# Shaping a nanobody interface against a EutQ family protein

How can one binder serve a surface that mixes nonpolar patches, exposed backbone and charges of both signs? That was the problem posed by this site on an ethanolamine utilization EutQ family protein from Pseudomonadota. Nonpolar groups need a close fit, while polar groups need partners to replace the water they lose.

Target sequence: MSSKPFQYKKQAIKDSQPSMNVAGVPAWLGDTFISADADKRICAGFFRLEKGNALNYSYDYEEMKIVVEGTFIISDDTGQKVTATVGDVLYFPSGSNIKFETPDHAIGFFCGQRVPL

Starting nanobody: EVQLVESGGGLVQPGGSLTLSCAASGSISSLNVMAWYRQAPGKKRELVAGIYRDGRIFYMDSVKGRFTISRDNAKNSVYLQMNSLRAEDTAVYYCAAIYRRIGSSGDEYWGQGTLVTVSS

Predicted starting complex, target first:
């Protein structure tokens, strides 16, 4: 009886996300939920990319992502490149340098160990 | 550097109200989120509420409906109106300022805290 209730946002994939404000890059990202624990924090939400300039992103935290709509083309500075579609899961460890592209658009759901953005 | 000064803590009876204030000064041009955390005796520090520069607000379930966060951009201040206070709200309340950087876990700056005691 003293447990915490879970939280729910119906159809959160349809929520508008704020622009990432990266000049010339059509990218949006927002947190759907932010955990309360300041030491074991997770932030999760949706990332949208549209056709255009690539997003270059250097991780200094751990993040997992699943593709929930469209197609990402994802590469890193070790020479790896994948075409990721709905259901594909990615792990971006701290220290990785990632390029995100799409032939049309893409949406990913992420969960990362970081402060709210 | 960023300085954060909390005020408004004190002793209040259950069911009472308090307003906490946090004033930010210094290098605040890139400040993205101001948030309130609290730490009860013997507990871990936990997030309470936050407000983004663009006006988006979030609350943890434990305070939703009882606490209201607001921001005065002209004064670089954030406020936490706490109503219907309960004994379990007793804690040191900390203001935090969060800087947004692409690809970063973020930088956090903390105030020294203000004590709220809810007791009859």
């Amino acid at each position: 009886m003293s447990s915490k209730p879970f939280q729910y946002k119906k159809q959160a994939i349809k929520d508008s996300q704020p622009s990432m404000n990266v000049a010339g890059v059509p990218a949006w990202l927002g947190d759907t939920f932010i955990s309360a624990d300041a030491d074991k924090r997770i932030c999760a939400g949706f990332f949208r990319l549209e056709k255009g300039n690539a997003l270059n992103y250097s991780y200094d935290y751990e993040e997992m992502k699943i593709v929930v709509e469209g197609t990402f083309i994802i590469s890193d500075d070790t020479g790896q490149k994948v075409t990721a579609t709905v259901g594909d899961v990615l792990y971006f460890p701290s220290g990785s340098n990632i390029k995100f592209e799409t032939p049309d658009h893409a949406i990913g759901f992420f969960c990362g160990q970081r402060v709210p953005l | 550097e960023v300085q954060l000064v909390e005020s408004g803590g004190g002793l209040v009876q259950p069911g009472g109200s308090l307003t906490l204030s946090c004033a930010a000064s210094g290098s605040i041009s890139s400040l993205n989120v101001m948030a309130w955390y609290r730490q009860a005796p013997g507990k871990k520090r936990e997030l309470v509420a936050g407000i983004y520069r663009d006006g988006r607000i979030f609350y943890m379930d434990s305070v939703k409906g009882r606490f209201t966060i607001s921001r005065d951009n002209a004064k670089n201040s954030v406020y936490l109106q706490m109503n219907s206070l309960r004994a379990e709200d007793t804690a040191v309340y900390y203001c935090a300022a969060i800087y947004r950087r692409i690809g970063s876990s973020g930088d956090e700056y903390w105030g020294q805290g203000t004590l709220v005691t809810v007791s009859s």

All structures and binding outcomes here were computational estimates, and none was measured. Residues are numbered sequentially along each chain, not by an antibody scheme. Each design was made from, and compared with, the best design so far.

## 1. I98V and E108W

Together, I98V and E108W in CDR3 left the calculation essentially unchanged. Val98 still rested against the target's Val115. Glu108 had touched that valine and formed a salt bridge with target Arg41, whereas Trp108 lay against target Pro116. The binder's Asp107 took over the salt bridge, which may have cushioned the loss. The pair was not kept.

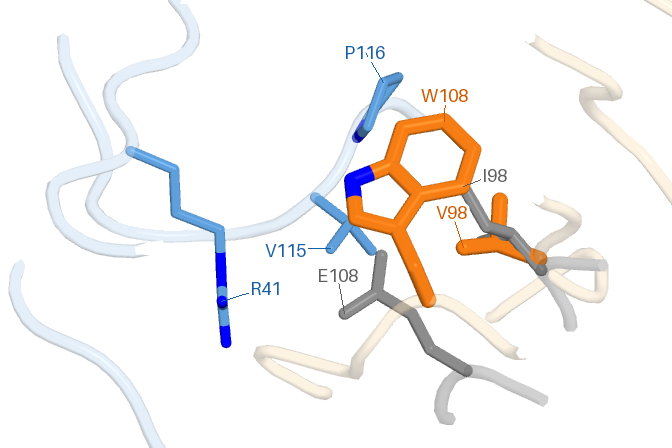
E108W and I98V beside target Arg41, Val115 and Pro116, with old side chains in gray, new ones in orange and target residues in blue. Each close-up shows one of several predicted models, with close polar atoms joined by dashes; the description keeps to bonds found in a majority of the models.

## 2. R56V and S104K

The calculation strongly disfavored R56V with S104K. Arg56 in CDR2 had leaned on the target's Pro18, and Ser104 in CDR3 had hydrogen-bonded to target Asp60. Although lysine might seem a good partner for aspartate, no reliable bound arrangement emerged, and the cost could not be assigned to either change.

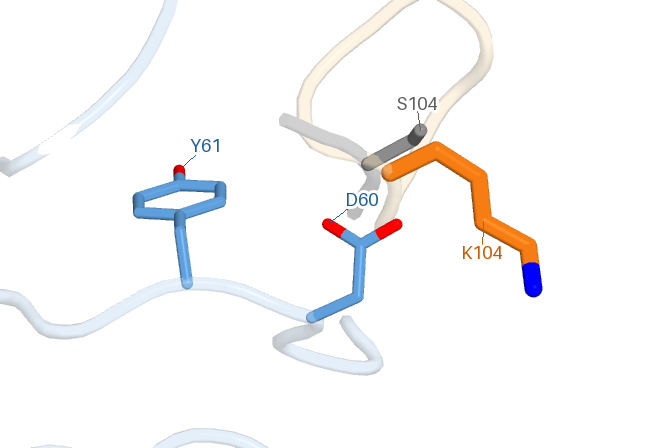
S104K near target Asp60 and Tyr61.

## 3. R56K and S104A

R56K with S104A was disfavored. Lysine preserved the charge of the residue that had met target Pro18, but lacked its flat guanidinium group. Alanine removed the hydroxyl that had bonded to target Asp60. Either difference could have mattered, but the modelled complex was too uncertain to interpret. The starting design remained the best so far.

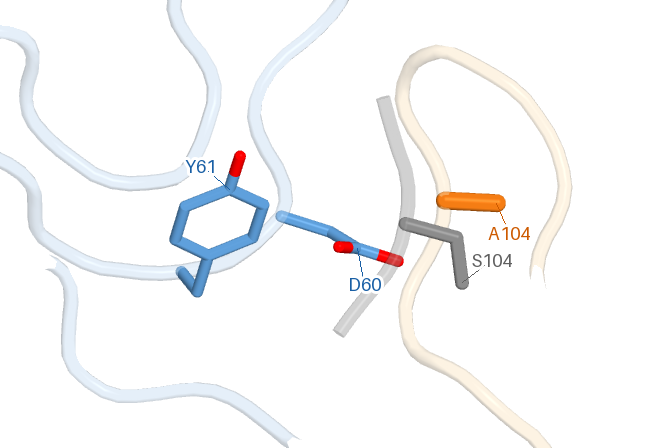
S104A beside target Asp60 and Tyr61.

## 4. N32H and G103N

N32H with G103N was favored by the calculation. In CDR1, Asn32 had only grazed the target's Leu117, while the histidine ring settled against it. In CDR3, the Gly103 backbone had bonded to target Tyr57 and Asp60. Asn103 instead lay against target Asn56 and paired its backbone with that of target Ser58.

Neighboring contacts shifted too. The binder's Arg101 gained a salt bridge to target Asp60 and its Ser104 backbone bonded to target Tyr57, while its Ile102 left target Val22 and Tyr57. Better coverage of the leucine and a new fit along the target strand were both plausible, unseparated explanations. Both changes were carried forward.

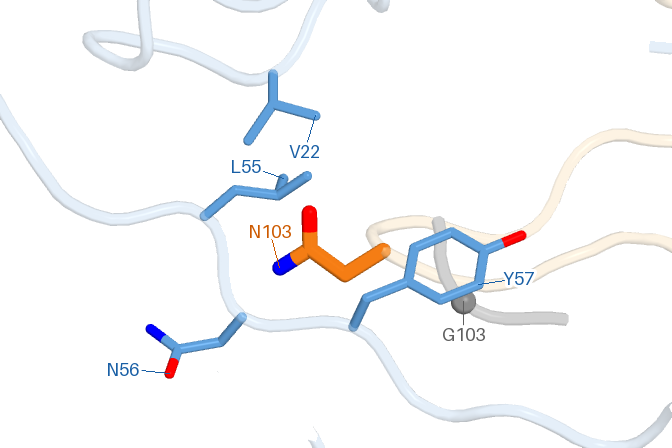
G103N near target Val22, Leu55, Asn56 and Tyr57, with the old binder laid onto the new pose.

## 5. N103L and S104W

Combining N103L and S104W gave a design that the calculation disfavored. Leu103 found nonpolar contact with target Val22 and Tyr57 but gave up the backbone pairing with target Ser58. Trp104 lost serine's hydrogen bonds to that strand and merely brushed target Leu117. The binder's Arg101 also lost its salt bridge. Added hydrophobic surface apparently did not repay these polar losses.

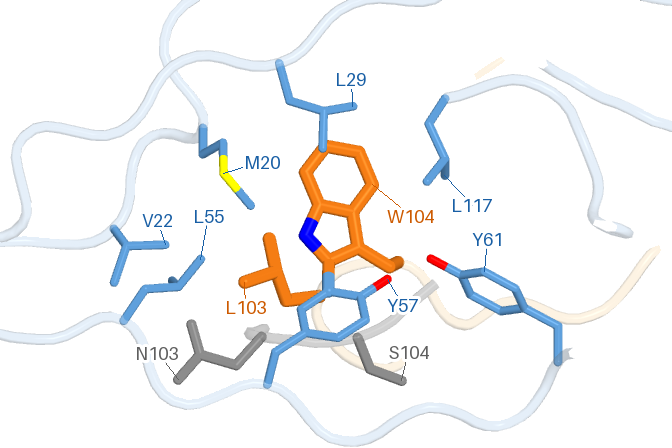
N103L and S104W among target residues including Val22, Tyr57 and Leu117.

## 6. R101Y

The single change R101Y was disfavored. Arginine had paired with the target's Asp60, whereas uncharged tyrosine found no lasting partner. The binder's Ser104 also lost its hydrogen bonds to target Tyr57 and Ser58, so the cost may have come from an unsettled loop as well as from the missing charge.

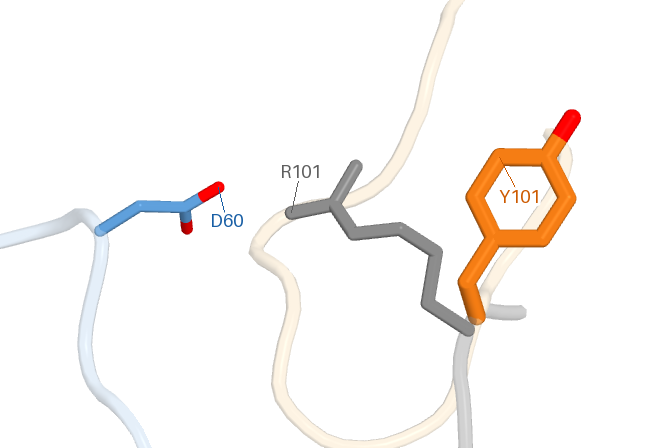
R101Y beside target Asp60.

## 7. G106E and E108L

The calculation disfavored G106E with E108L. Glu106 made fuller contact with target Val115 than glycine had, but brought a negative charge near target Asp60. Leu108 stayed against the same valine but could not form the salt bridge to target Arg41, which also lost its hydrogen bond to the binder's Tyr37. Repulsion and a lost charge pair could each have contributed.

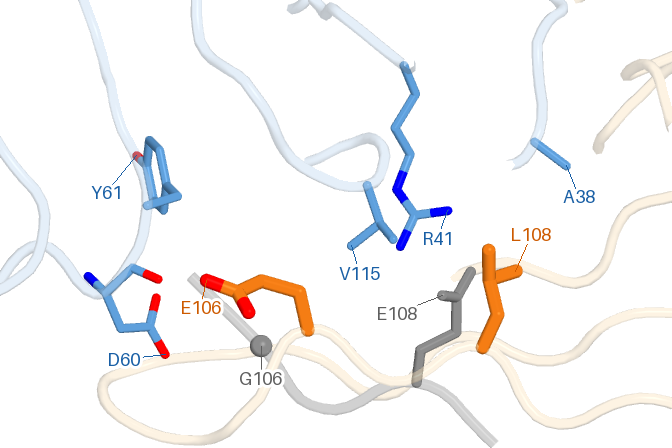
E108L and G106E near target Arg41, Asp60 and Val115.

## 8. I98L and N103W

I98L paired with N103W was disfavored. Leu98 touched target Val115 and Pro116, just as isoleucine had. Trp103 rested on target Tyr57, abandoning asparagine's contact with target Asn56 and its backbone bond to target Ser58. The binder's Arg101 lost its salt bridge as well. The contacts pointed toward the bulky tryptophan, although its effect was not isolated.

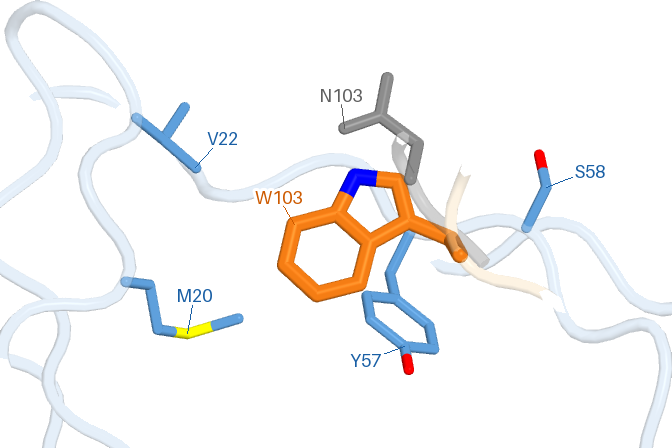
N103W near target Met20, Val22, Tyr57 and Ser58, with the old binder superimposed on the new pose.

## 9. R100K

R100K was neither favored nor disfavored. Arg100 had lain against the target's Leu117, while lysine hydrogen-bonded to the backbone of target Met20. The binder's Asn103 also reached target Val22. This looked like an even exchange of contacts, and arginine was retained.

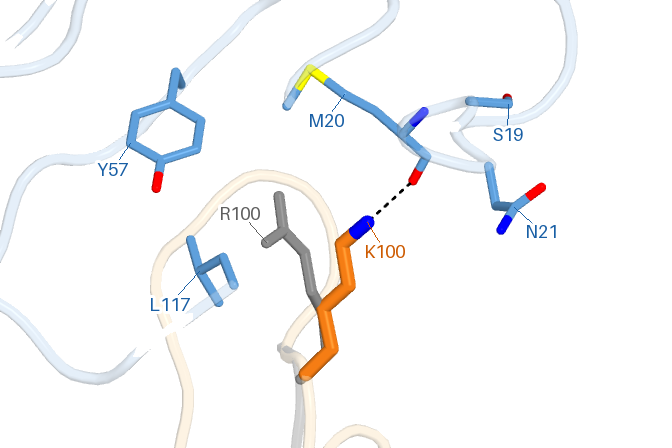
R100K among target residues including Met20 and Leu117.

## 10. S104G and S105R

S104G with S105R came out disfavored. Gly104 bonded to the backbone of target Ser58, but the binder's Asn103 no longer did. Arg105 stayed against target Tyr61, and its bond to target Asp60 came from its backbone, with no salt bridge from the new charge. Neither changed residue kept its bond to target Tyr57, suggesting a poorer match to the strand.

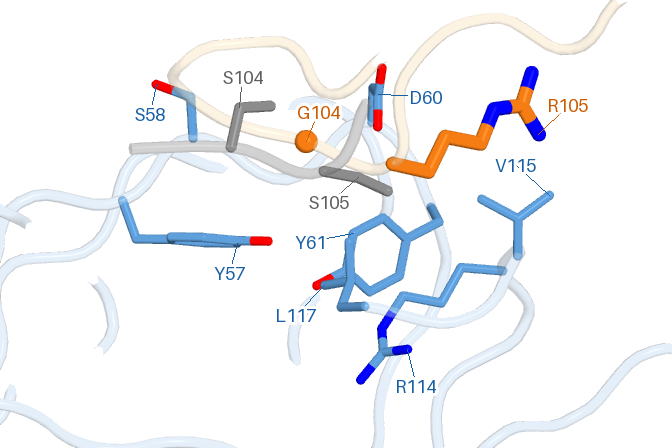
S105R and S104G near target Tyr57, Ser58, Asp60 and Tyr61.

## 11. R56G

On its own, R56G was strongly disfavored by the calculation. Glycine removed the side chain that had covered target Pro18, and the binder could no longer be placed with confidence. Lost packing or a more flexible CDR2 may have contributed, although that modest contact hardly explained so large an effect.

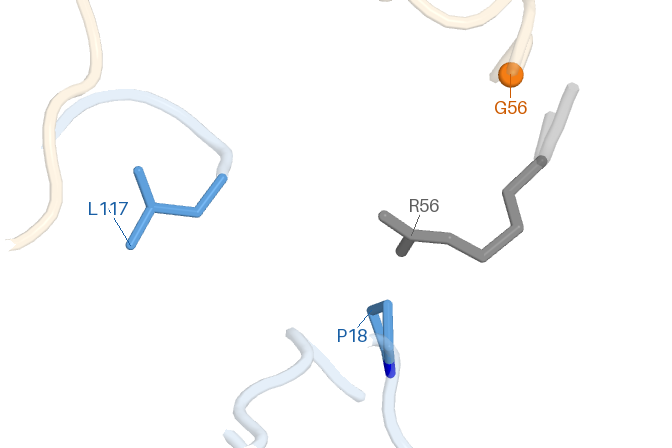
R56G beside target Pro18 and Leu117.

## 12. R100M and R101N

The calculation disfavored the combination of R100M and R101N. Met100 preserved the contact with target Leu117, as suited a long nonpolar chain. The short, neutral Asn101 lost the salt bridge to target Asp60 and found no steady replacement. As with R101Y, the binder's Ser104 let go of target Tyr57 and Ser58, making position 101 the likelier cause.

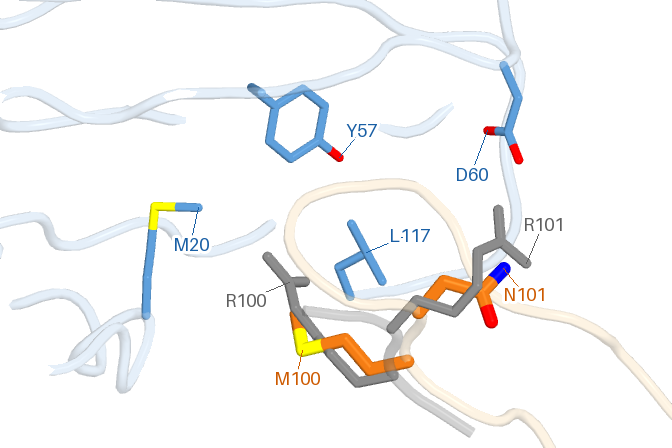
R100M and R101N near target Met20, Tyr57, Asp60 and Leu117.

## 13. F58W and E108D

F58W with E108D was heavily disfavored. Phe58 in CDR2 had fitted against target Ile34 and Pro116, while Glu108 had reached target Arg41 and Val115. Both changes preserved chemical class, yet no dependable complex was predicted. A larger ring may have crowded the interface, or a shorter acid may have fallen short of its partner.

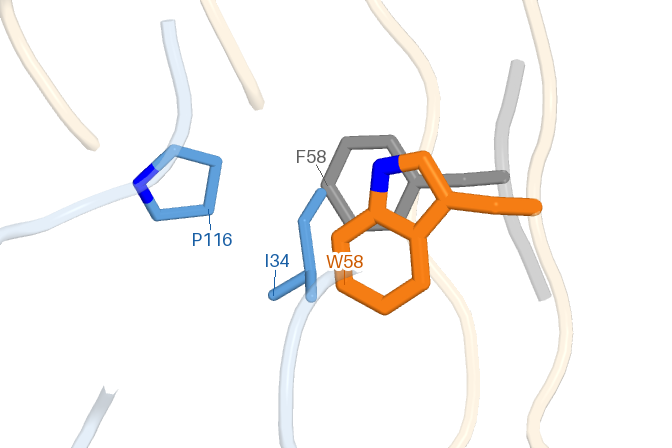
F58W beside target Ile34 and Pro116.

## 14. I98V

I98V alone was favored by the calculation. Valine, one carbon smaller, kept the contact with target Val115 but released target Pro116. The binder's Phe58 also left that proline, while its Val33 in CDR1 came into contact with it. The smaller side chain may have let neighboring loops settle more comfortably. In design 1, E108W or the different starting sequence could have obscured this benefit. Val98 joined His32 and Asn103 in the best design so far.

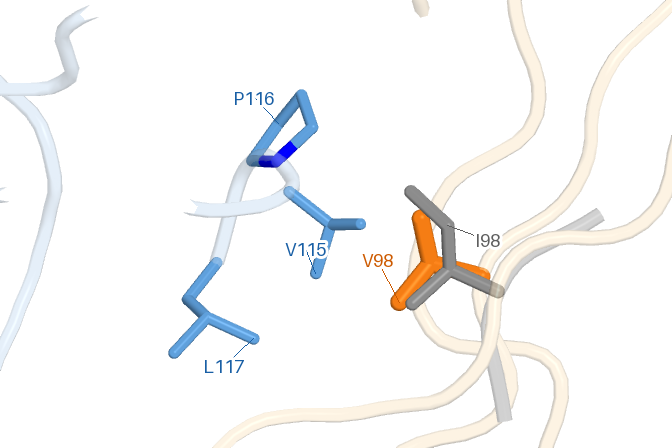
I98V beside target Val115, Pro116 and Leu117.

## 15. Y99T

The calculation was largely indifferent to Y99T. Neither side chain at this CDR3 position engaged the target consistently, which probably explained the tolerance. The binder's Val33 slipped off target Pro116 without evident cost, so that contact alone was unlikely to explain the previous gain. Tyr99 was retained.

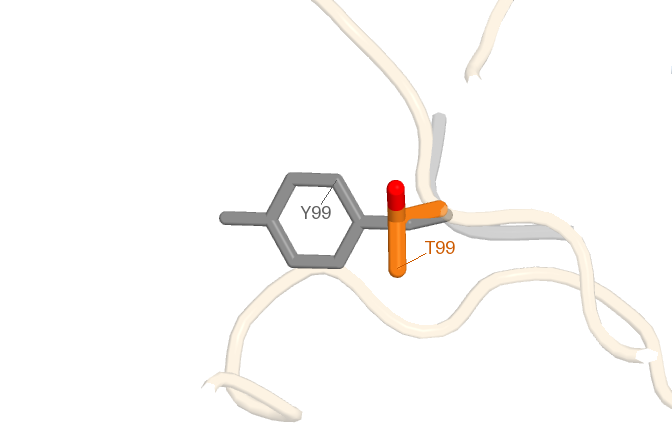
Y99T, with no target residue close enough to be drawn.

## 16. R101K and S104R

R101K with S104R left the computed outcome about level. Lys101 lost the salt bridge to target Asp60 and had no regular partner. Arg104 replaced serine's bonds to the strand by lying against target Ser58 and hydrogen-bonding to it. The salt bridge was thus dispensable here, perhaps because positive charge remained nearby or because position 104 still held the strand. Neither change was kept.

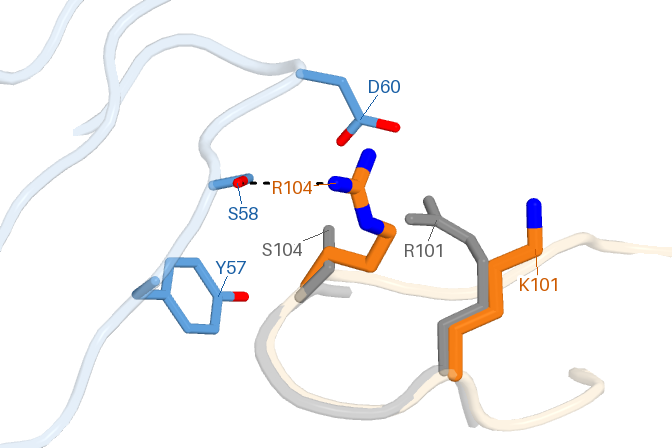
S104R and R101K near target Tyr57, Ser58 and Asp60.

## 17. R56W

The calculation sharply disfavored R56W. Tryptophan lay against target Asp31 instead of target Pro18, setting a largely nonpolar ring beside an acid. Farther away, the binder's Arg100 moved from target Leu117 to Met20, and its Arg45 lost packing against target Ala38. Bulk apparently could not substitute for arginine's shape and charge.

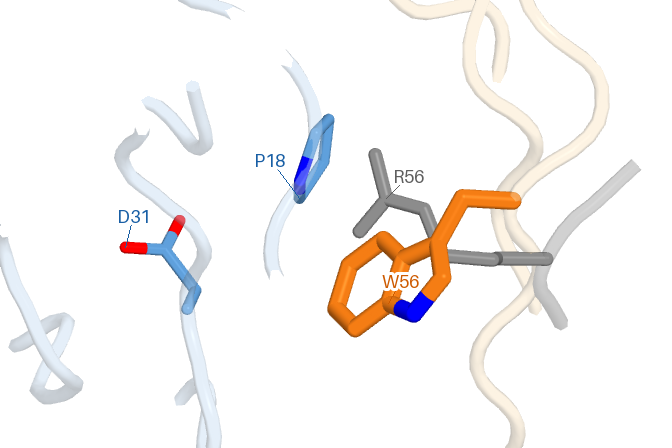
R56W beside target Pro18 and Asp31.

## 18. F58T and S105T

F58T together with S105T was strongly disfavored. Thr58 lost phenylalanine's contact with target Ile34 and gained nothing stable. Thr105 remained against target Tyr61 but lost the backbone bond to target Tyr57. In the framework, the binder's Asp61 shifted from target Gln7 to Pro5. Uncovering the isoleucine was a plausible cost, although the changes were not tested separately.

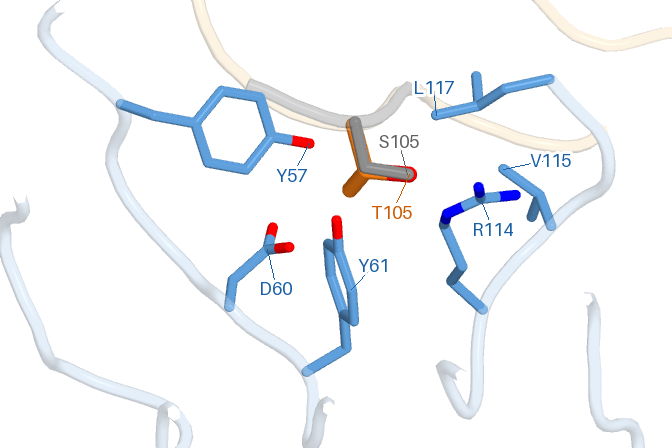
S105T among target residues including Tyr57, Asp60 and Tyr61.

## What this target wants from a binder

Design 14, carrying N32H, I98V and G103N, was the best overall. The calculation favored it greatly over the start, and its predicted interface was moderately confident.

Final sequence: EVQLVESGGGLVQPGGSLTLSCAASGSISSLHVMAWYRQAPGKKRELVAGIYRDGRIFYMDSVKGRFTISRDNAKNSVYLQMNSLRAEDTAVYYCAAVYRRINSSGDEYWGQGTLVTVSS

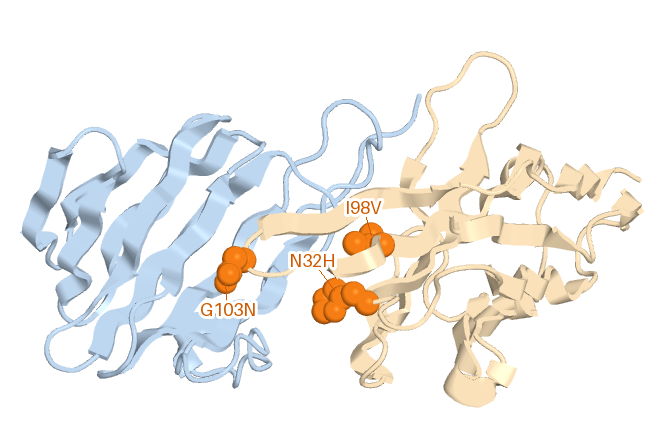
The whole final complex, with the target in pale blue, the binder in pale orange and side chains that differ from the start as orange spheres.

The predictions favored close coverage of the target's nonpolar Val115, Pro116 and Leu117, supplied by a compact Val98 together with the binder's His32, Val33, Tyr52 and Arg100. Along target Asn56 to Tyr61, they favored small polar residues at binder positions 103 to 105, with backbone hydrogen bonds to the strand. The binder's Arg101 and Glu108 complemented target Asp60 and Arg41, although each could be replaced in one combination without clear cost.

In CDR2, the predictions favored arginine at 56 against target Pro18 and, on the evidence of paired changes only, phenylalanine at 58 against target Ile34. The framework's Arg45 and Leu47 added backbone bonds to target Ala38 and Ala36 but were never varied.

The calculation argued most clearly against replacing the binder's Arg56. It also disfavored designs with large hydrophobic residues at binder positions 103 or 104, a neutral residue at 101, or an added acid near target Asp60, though most of these came with a second change.